Mutations in a minibinder against an HTH iclR-type domain-containing protein

The target is an HTH iclR-type domain-containing protein from Pseudomonadota.

Target sequence: MTRKANPPRKSQTTVALLDAYNRLRDGKGTATNGKLSITNVAREAGVSRATAYRCSKLLALLDEAPKPPKAKPQITSGKAELRNVINQLLNRIIMLEAALEAKEAEIRQLRSMLPKPGAASS

Starting binder sequence: PPNLDELSPDARQRYLIMERLRRMIAEIRAGIRATRRGTVATFRRVERVERRALRRGGRRGRAGVRRARAQKAQLRGWFAKLREFKRALDAA

Predicted structure:
């Protein structure tokens, strides 16, 4: 006698995939090497890759067009180049923010190192 | 530069520390300008991609439009961040 488990409904599958995405984004993944990819999200959520590729909300979060597991590269190399340029801009934004924060900390440190004129008068 | 030999040792040290800060601020400001120029160029490129996708139409055209609009939203966020950085740097 074989038991049949009902597959989860589409909304339940979407919730499982989004929860897995959040765990991997936060570095809390348990079943993968930690890379944020649709294959790893599917593995973390316990659903098929085909099911994950049908989840439009997940694809929007990963900023990727639906991809079959097949290895053929994207035909439109211009899209990949544009995505790379946008990622480079993001990295520059992150580095600028870090540099600005470090500047504020360094001002405080350098001020503490300044010789104090007129400090003897109390 | 001012005549450093005429400054007290404390004044010379203060001057050199402040000059290091000025150079560091100038480098960050130049980075902001360069990144803003790159963001403008990329936004214009995404606009061209969006127009081509609209002319194509159909399923492939609609997918291209959605992607281009998502990219424009990201780039608008970067413009806002760069304005915030410039204001913070100018206030320092």
């Amino acid at each position: 006698m074989t038991r049949k488990a009902n597959p989860p409904r589409k909304s339940q599958t979407t919730v499982a995939l989004l929860d897995a995405y959040n765990r991997l984004r936060d570095g809390k993944g348990t079943a993968t090497n930690g890379k944020l990819s649709i294959t790893n999200v599917a593995r973390e959520a316990g659903v098929s890759r085909a099911t994950a590729y049908r989840c439009s909300k997940l694809l929007a979060l990963l900023d990727e067009a639906p991809k079959p597991p097949k290895a053929k590269p994207q035909i439109t190399s211009g899209k990949a180049e544009l995505r790379n340029v946008i990622n480079q801009l993001l990295n520059r934004i992150i580095m600028l923010e870090a540099a600005l924060e470090a500047k504020e900390a360094e001002i405080r440190q350098l001020r503490s190192m300044l010789p104090k004129p007129g400090a003897a008068s109390s | 530069p001012p005549n450093l030999d005429e400054l007290s040792p404390d004044a010379r040290q203060r001057y050199l520390i402040m000059e290091r800060l000025r150079r560091m601020i100038a480098e960050i400001r130049a980075g902001i300008r360069a990144t803003r120029r790159g963001t403008v160029a990329t936004f214009r490129r995404v606009e061209r991609v969006e127009r081509r996708a609209l002319r194509r139409g159909g399923r492939r055209g609609r997918a291209g439009v959605r992607r281009a609009r998502a990219q424009k939203a990201q780039l608008r966020g970067w413009f806002a961040k760069l304005r915030e950085f410039k204001r913070a740097l100018d206030a320092a």

All structures and outcomes described here come from computation, and none has been measured in the laboratory.

1. Changing leucine 21 to isoleucine, in the binder's first helix, gives a mutant that comes out ahead of the starting design in the prediction. Both side chains rest against the target's Ile107 and Leu110. Isoleucine branches closer to the backbone and may fit this nonpolar patch more snugly, although the unchanged contacts do not explain the gain. This mutant becomes the running best.

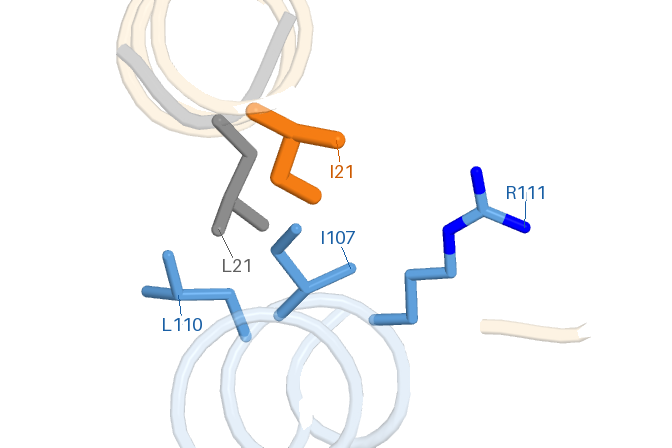
Leucine 21 to isoleucine beside target Ile107, Leu110 and Arg111, with the old side chain gray, the new one orange and target residues blue. Here and below, any dashes link polar atoms that lie close in one sampled model; the text goes by what most predictions agree on, which may be fewer bonds.

2. Mutating alanine 91 to aspartate, at the end of the binder's second helix, leaves the design level with the running best in silico. Neither residue makes lasting contact with the target, so the added charge presumably has little to act on. The mutation is not kept.

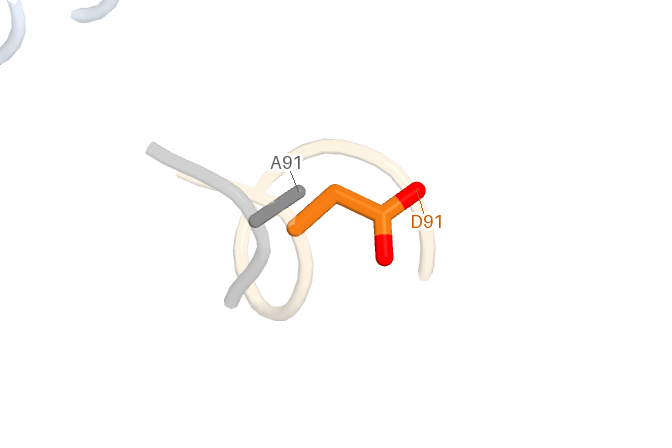
Alanine 91 to aspartate, with no target residue near enough to draw.

3. With threonine 35 to arginine and alanine 92 to arginine, the binder underperforms the running best in silico. Thr35 lies against target Ile93 and Leu96; Arg35 gives up Ile93 and hydrogen bonds to the backbone of target Arg92. At the binder's tip, residue 92 trades a backbone hydrogen bond to target Arg111 for a salt bridge with Glu104, close to the like charge of Arg108. Binder Thr42 and Leu89 also lose target Val85 and Leu100, respectively. The new polar links seem not to repay the lost packing, and both mutations are dropped.

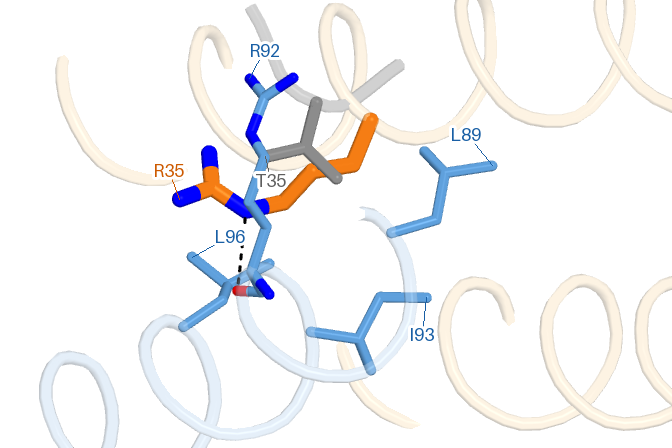
Threonine 35 to arginine, with target Leu89, Arg92, Ile93 and Leu96.

4. The pair arginine 45 to threonine and phenylalanine 85 to tryptophan makes no appreciable difference in the prediction. Binder residue 45 still meets target Leu82. On the second helix, Trp85 covers the same target residues as phenylalanine: Ile93, Leu96, Glu97 and Leu100. This patch appears to accept a larger ring, but the running best stands.

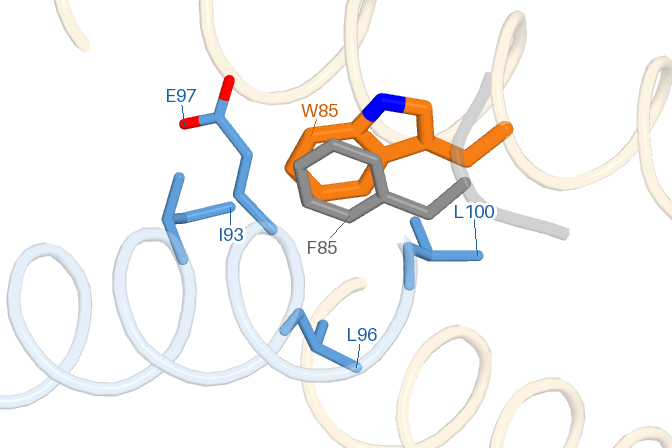
Phenylalanine 85 to tryptophan, facing target Ile93, Leu96, Glu97 and Leu100.

5. A mutant carrying isoleucine 17 to methionine and leucine 75 to phenylalanine performs on a par with the running best in silico. Binder Met17 keeps isoleucine's contacts with target Leu110, Met113 and Leu114. Where Leu75 only grazes target Leu89, Phe75 settles against both Ile86 and Leu89, but binder Thr42 and Gln71 lose touch with Ile86. The ring may simply exchange one set of contacts for another. Neither mutation is retained.

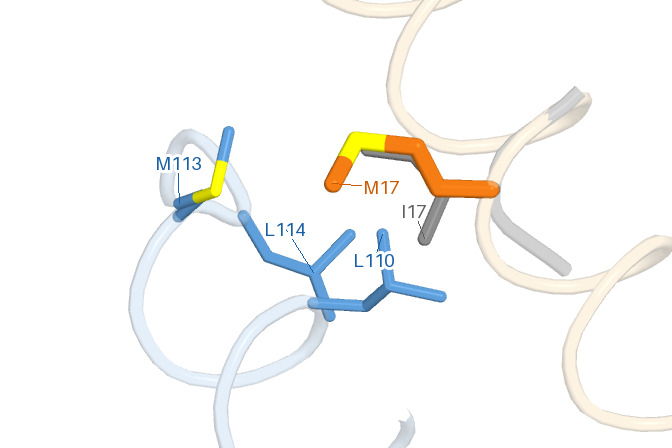
Isoleucine 17 to methionine, near target Leu110, Met113 and Leu114.

6. Combining isoleucine 28 to glutamate with phenylalanine 85 to lysine puts the binder behind the running best in the prediction. Glu28 touches target Leu100 and Lys103, as isoleucine does, while Lys85 keeps target Glu97 and Leu100 but loses Ile93 and Leu96. Both mutations bring charge to a largely nonpolar surface, where shedding water is likely to be costly. Either could be responsible, and both are discarded.

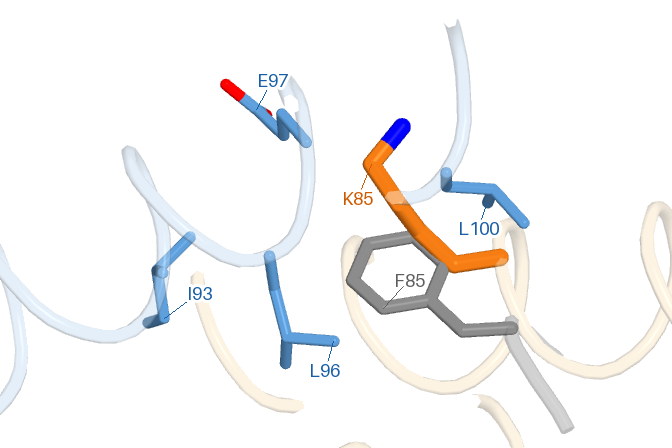
Phenylalanine 85 to lysine, with target Ile93, Leu96, Glu97 and Leu100.

7. Threonine 42 to aspartate and valine 49 to tyrosine, both in the binder's first helix, come out far behind in the prediction. In the running best, Thr42 nestles among target Val85, Ile86 and Leu89, and Val49 just brushes target Leu82. The mutant cannot be placed reliably on the target, so its contacts are unknown. A carboxylate among hydrophobic residues is a plausible cause, as is the bulk of tyrosine. The pair is dropped.

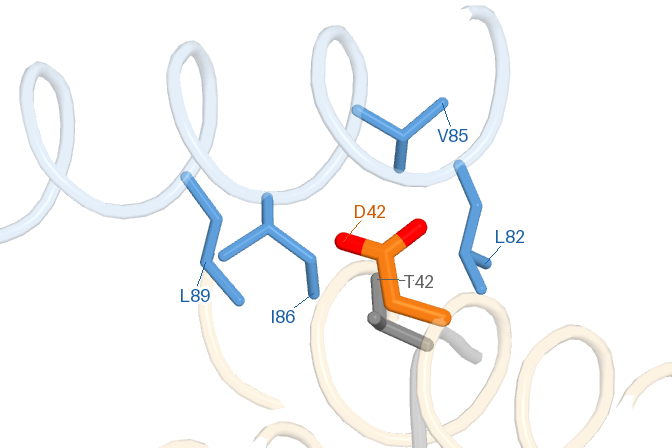
Threonine 42 to aspartate, with target Leu82, Val85, Ile86 and Leu89.

8. The mutant with methionine 24 to arginine and alanine 91 to arginine underperforms in silico. Binder Met24 stretches across target Lys103, Glu106 and Ile107, whereas Arg24 forms a salt bridge with Glu106 and leaves the others. Residue 91 still has no stable partner. Although binder Ile28 gains target Ala99 and binder Leu89 gains target Lys103, the result suggests that methionine's broad packing is worth more than the ion pair. The running best is unchanged.

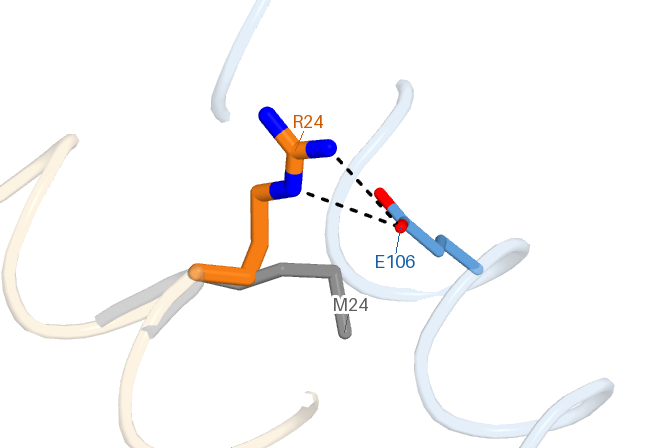
Methionine 24 to arginine, beside target Glu106.

9. On its own, threonine 42 to tyrosine comes out behind the running best in the prediction. The ring retains threonine's contacts with target Val85, Ile86 and Leu89 and adds Leu82, which binder Val46 no longer reaches. Binder Arg67 also parts from the like charge of target Lys79, normally a helpful change. Tyrosine may be too large for the surrounding helices to seat as before, so Thr42 stays.

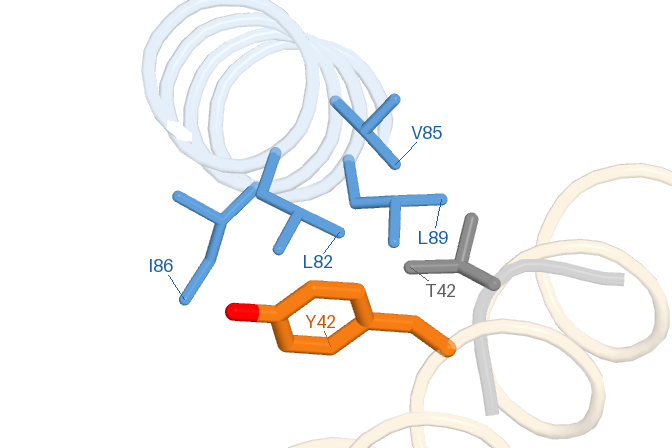
Threonine 42 to tyrosine, among target Leu82, Val85, Ile86 and Leu89.

10. Changing arginine 20 to tyrosine and leucine 75 to glutamine leaves the prediction much as it was. Binder residue 20 swaps a salt bridge with target Glu106 for a hydrogen bond and stays against Leu110. Residue 75 remains marginal, skimming target Ile86 in place of Leu89. Contacts from binder Ile17, Thr42 and Val46 to target Met113, Val85 and Leu82, respectively, lapse without evident net cost. Neither mutation is carried forward.

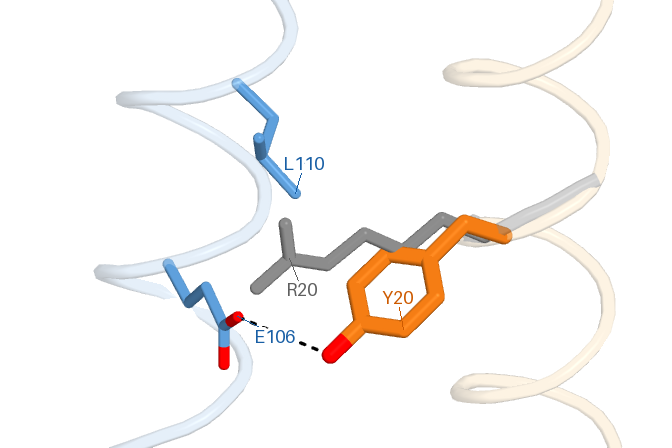
Arginine 20 to tyrosine, next to target Glu106 and Leu110.

11. With alanine 34 to leucine and phenylalanine 85 to arginine, the binder underperforms by a wide margin in silico. Residue 34 hardly reaches target Arg92 in either form. Arg85 makes a salt bridge with target Glu97 and keeps Leu100, but abandons Ile93 and Leu96, and binder Leu89 loses target Leu100. Uncovering this hydrophobic patch is the likelier cause, though the mutations are not tested apart. Both are set aside.

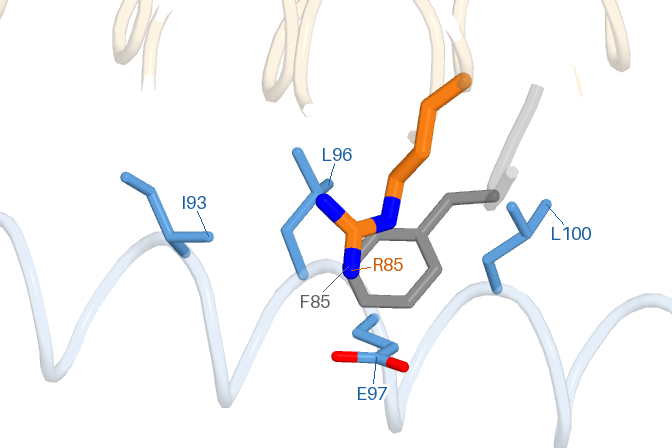
Phenylalanine 85 to arginine, facing target Ile93, Leu96, Glu97 and Leu100.

12. Together, arginine 20 to asparagine and phenylalanine 85 to methionine come out about even with the running best in the prediction. Binder Asn20 forfeits the salt bridge to target Glu106 and only skims Leu110. Met85 holds target Leu96, Glu97 and Leu100 but not Ile93, while binder Ile32 slips off Leu96. A nonpolar chain can apparently stand in for the ring, and the salt bridge seems dispensable. The running best remains in place.

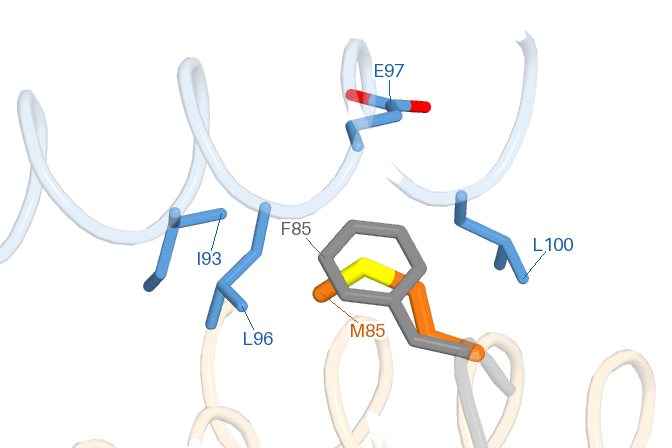
Phenylalanine 85 to methionine, with target Ile93, Leu96, Glu97 and Leu100.

13. The combination of threonine 35 to leucine and leucine 89 to lysine falls far behind in the prediction. Binder Leu35 preserves the contacts with target Ile93 and Leu96 and adds Arg92, although binder Thr42 loses target Val85. Binder Leu89 lies against target Leu100, but lysine finds no steady partner. The loss of this hydrophobic contact probably contributes, and crowding at position 35 cannot be excluded. Neither mutation is kept.

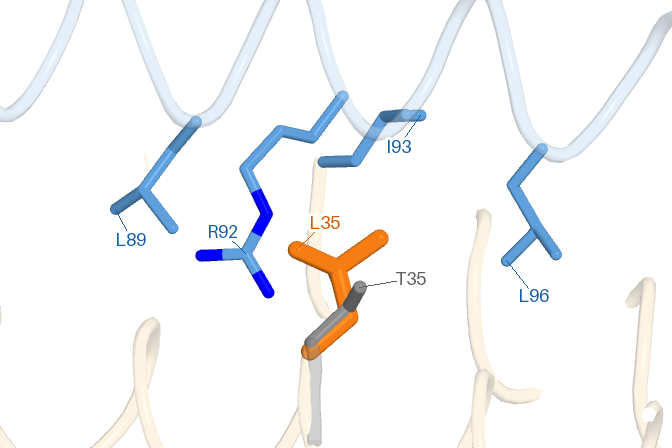
Threonine 35 to leucine, near target Leu89, Arg92, Ile93 and Leu96.

14. A mutant with isoleucine 28 to glutamine and phenylalanine 85 to methionine outperforms the running best in silico. Binder Gln28 keeps isoleucine's contacts with target Leu100 and Lys103, adds Ala99, and hydrogen bonds to the backbone of Leu96. Met85 again lets go of target Ile93. Since mutant 12 also contains Met85 and shows no gain, the neutral amide at 28 is the more probable contributor, though no mutant isolates it. Both mutations join Ile21 in the running best.

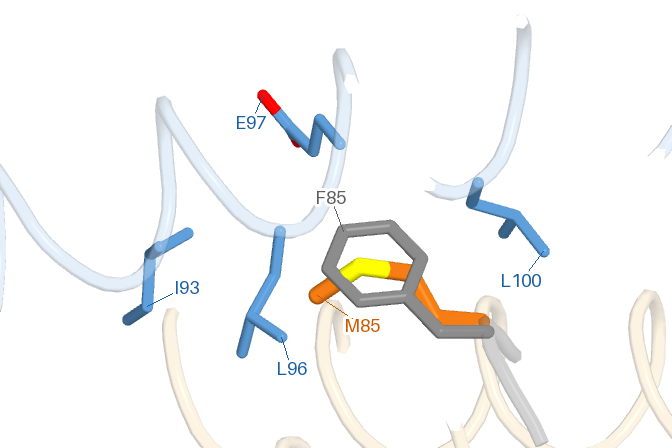
Phenylalanine 85 to methionine, alongside target Ile93, Leu96, Glu97 and Leu100.

15. Mutating methionine 85 to phenylalanine and leucine 89 to isoleucine brings the binder out ahead of the running best in the prediction. The restored ring regains target Ile93, and Ile89 maintains the contact with target Leu100. Elsewhere, binder Ile21 reaches target Arg111, Gln28 hydrogen bonds to target Lys103, and Ala88 meets target Leu100, while binder Lys81 loses its salt bridge with target Glu97. The pair may seat the helices more closely, and this mutant becomes the running best.

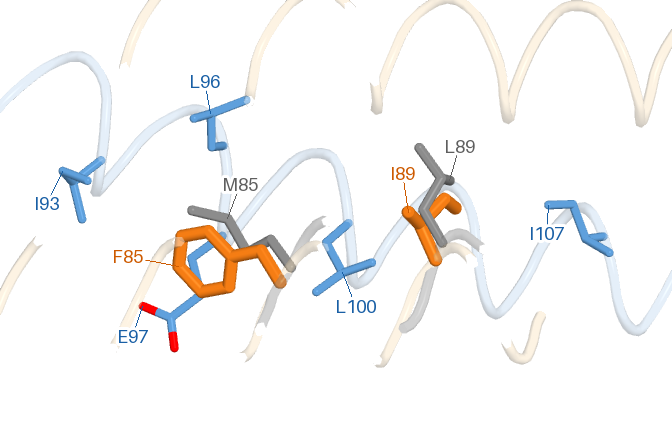
Methionine 85 to phenylalanine and leucine 89 to isoleucine, with target Ile93, Leu96, Glu97, Leu100 and Ile107.

16. The single mutation methionine 24 to leucine roughly matches the running best in silico. Leucine spans target Lys103, Glu106 and Ile107 just as methionine does. Taken with mutant 8, this suggests that nonpolar coverage matters more here than exact shape. The binder keeps Met24.

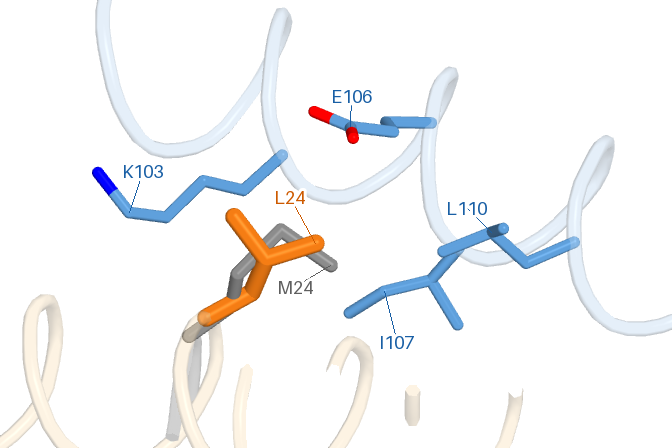
Methionine 24 to leucine, beside target Lys103, Glu106, Ile107 and Leu110.

17. With arginine 45 to tryptophan and alanine 88 to tyrosine, the binder comes out neither ahead nor behind in the prediction. Arg45 touches only target Leu82, whereas Trp45 extends to Glu81 and Val85 as well. Tyr88, like alanine, meets target Leu100. The contacts do not explain why the wider coverage brings no benefit, and neither mutation is adopted.

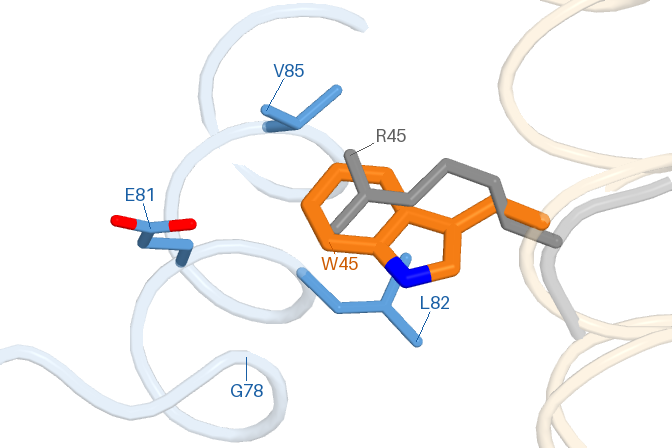
Arginine 45 to tryptophan, near target Gly78, Glu81, Leu82 and Val85.

The best design overall is mutant 15, which comes out far ahead of the start in the prediction. It carries leucine 21 to isoleucine, isoleucine 28 to glutamine and leucine 89 to isoleucine, with the original phenylalanine at 85.

Final binder sequence: PPNLDELSPDARQRYLIMERIRRMIAEQRAGIRATRRGTVATFRRVERVERRALRRGGRRGRAGVRRARAQKAQLRGWFAKLREFKRAIDAA

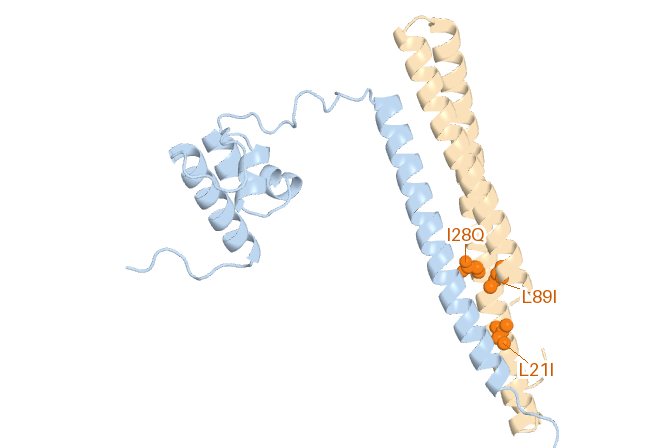
The final complex, with the target pale blue, the binder pale orange and the side chains that differ from the start as orange spheres.

The predictions favor a binder whose two helices cover the hydrophobic stripe running along the target from Leu82 to Leu114. At its center, target Ile93, Leu96 and Leu100 suit a large nonpolar residue at binder position 85 and an aliphatic one at 89, with phenylalanine and isoleucine the best pair tried. Binder Ile32, Trp78 and Leu82 add packing nearby, though they are untested. Toward target Ile107 and Leu110, the favored binder residues are isoleucine at 21 and nonpolar chains at 17 and 24. At 28, glutamine appears useful because it both packs and hydrogen bonds without adding charge. At 35 and 42, the small threonine fares better than any alternative tried.

The predictions weigh against bulk at binder position 42 and against charged side chains at 24, 28, 35, 42, 85 and 89, although the evidence on charge comes from paired mutations. Larger rings at 45, 75 and 88 bring no evident advantage, and designs that gain a salt bridge at the expense of hydrophobic coverage consistently underperform in silico.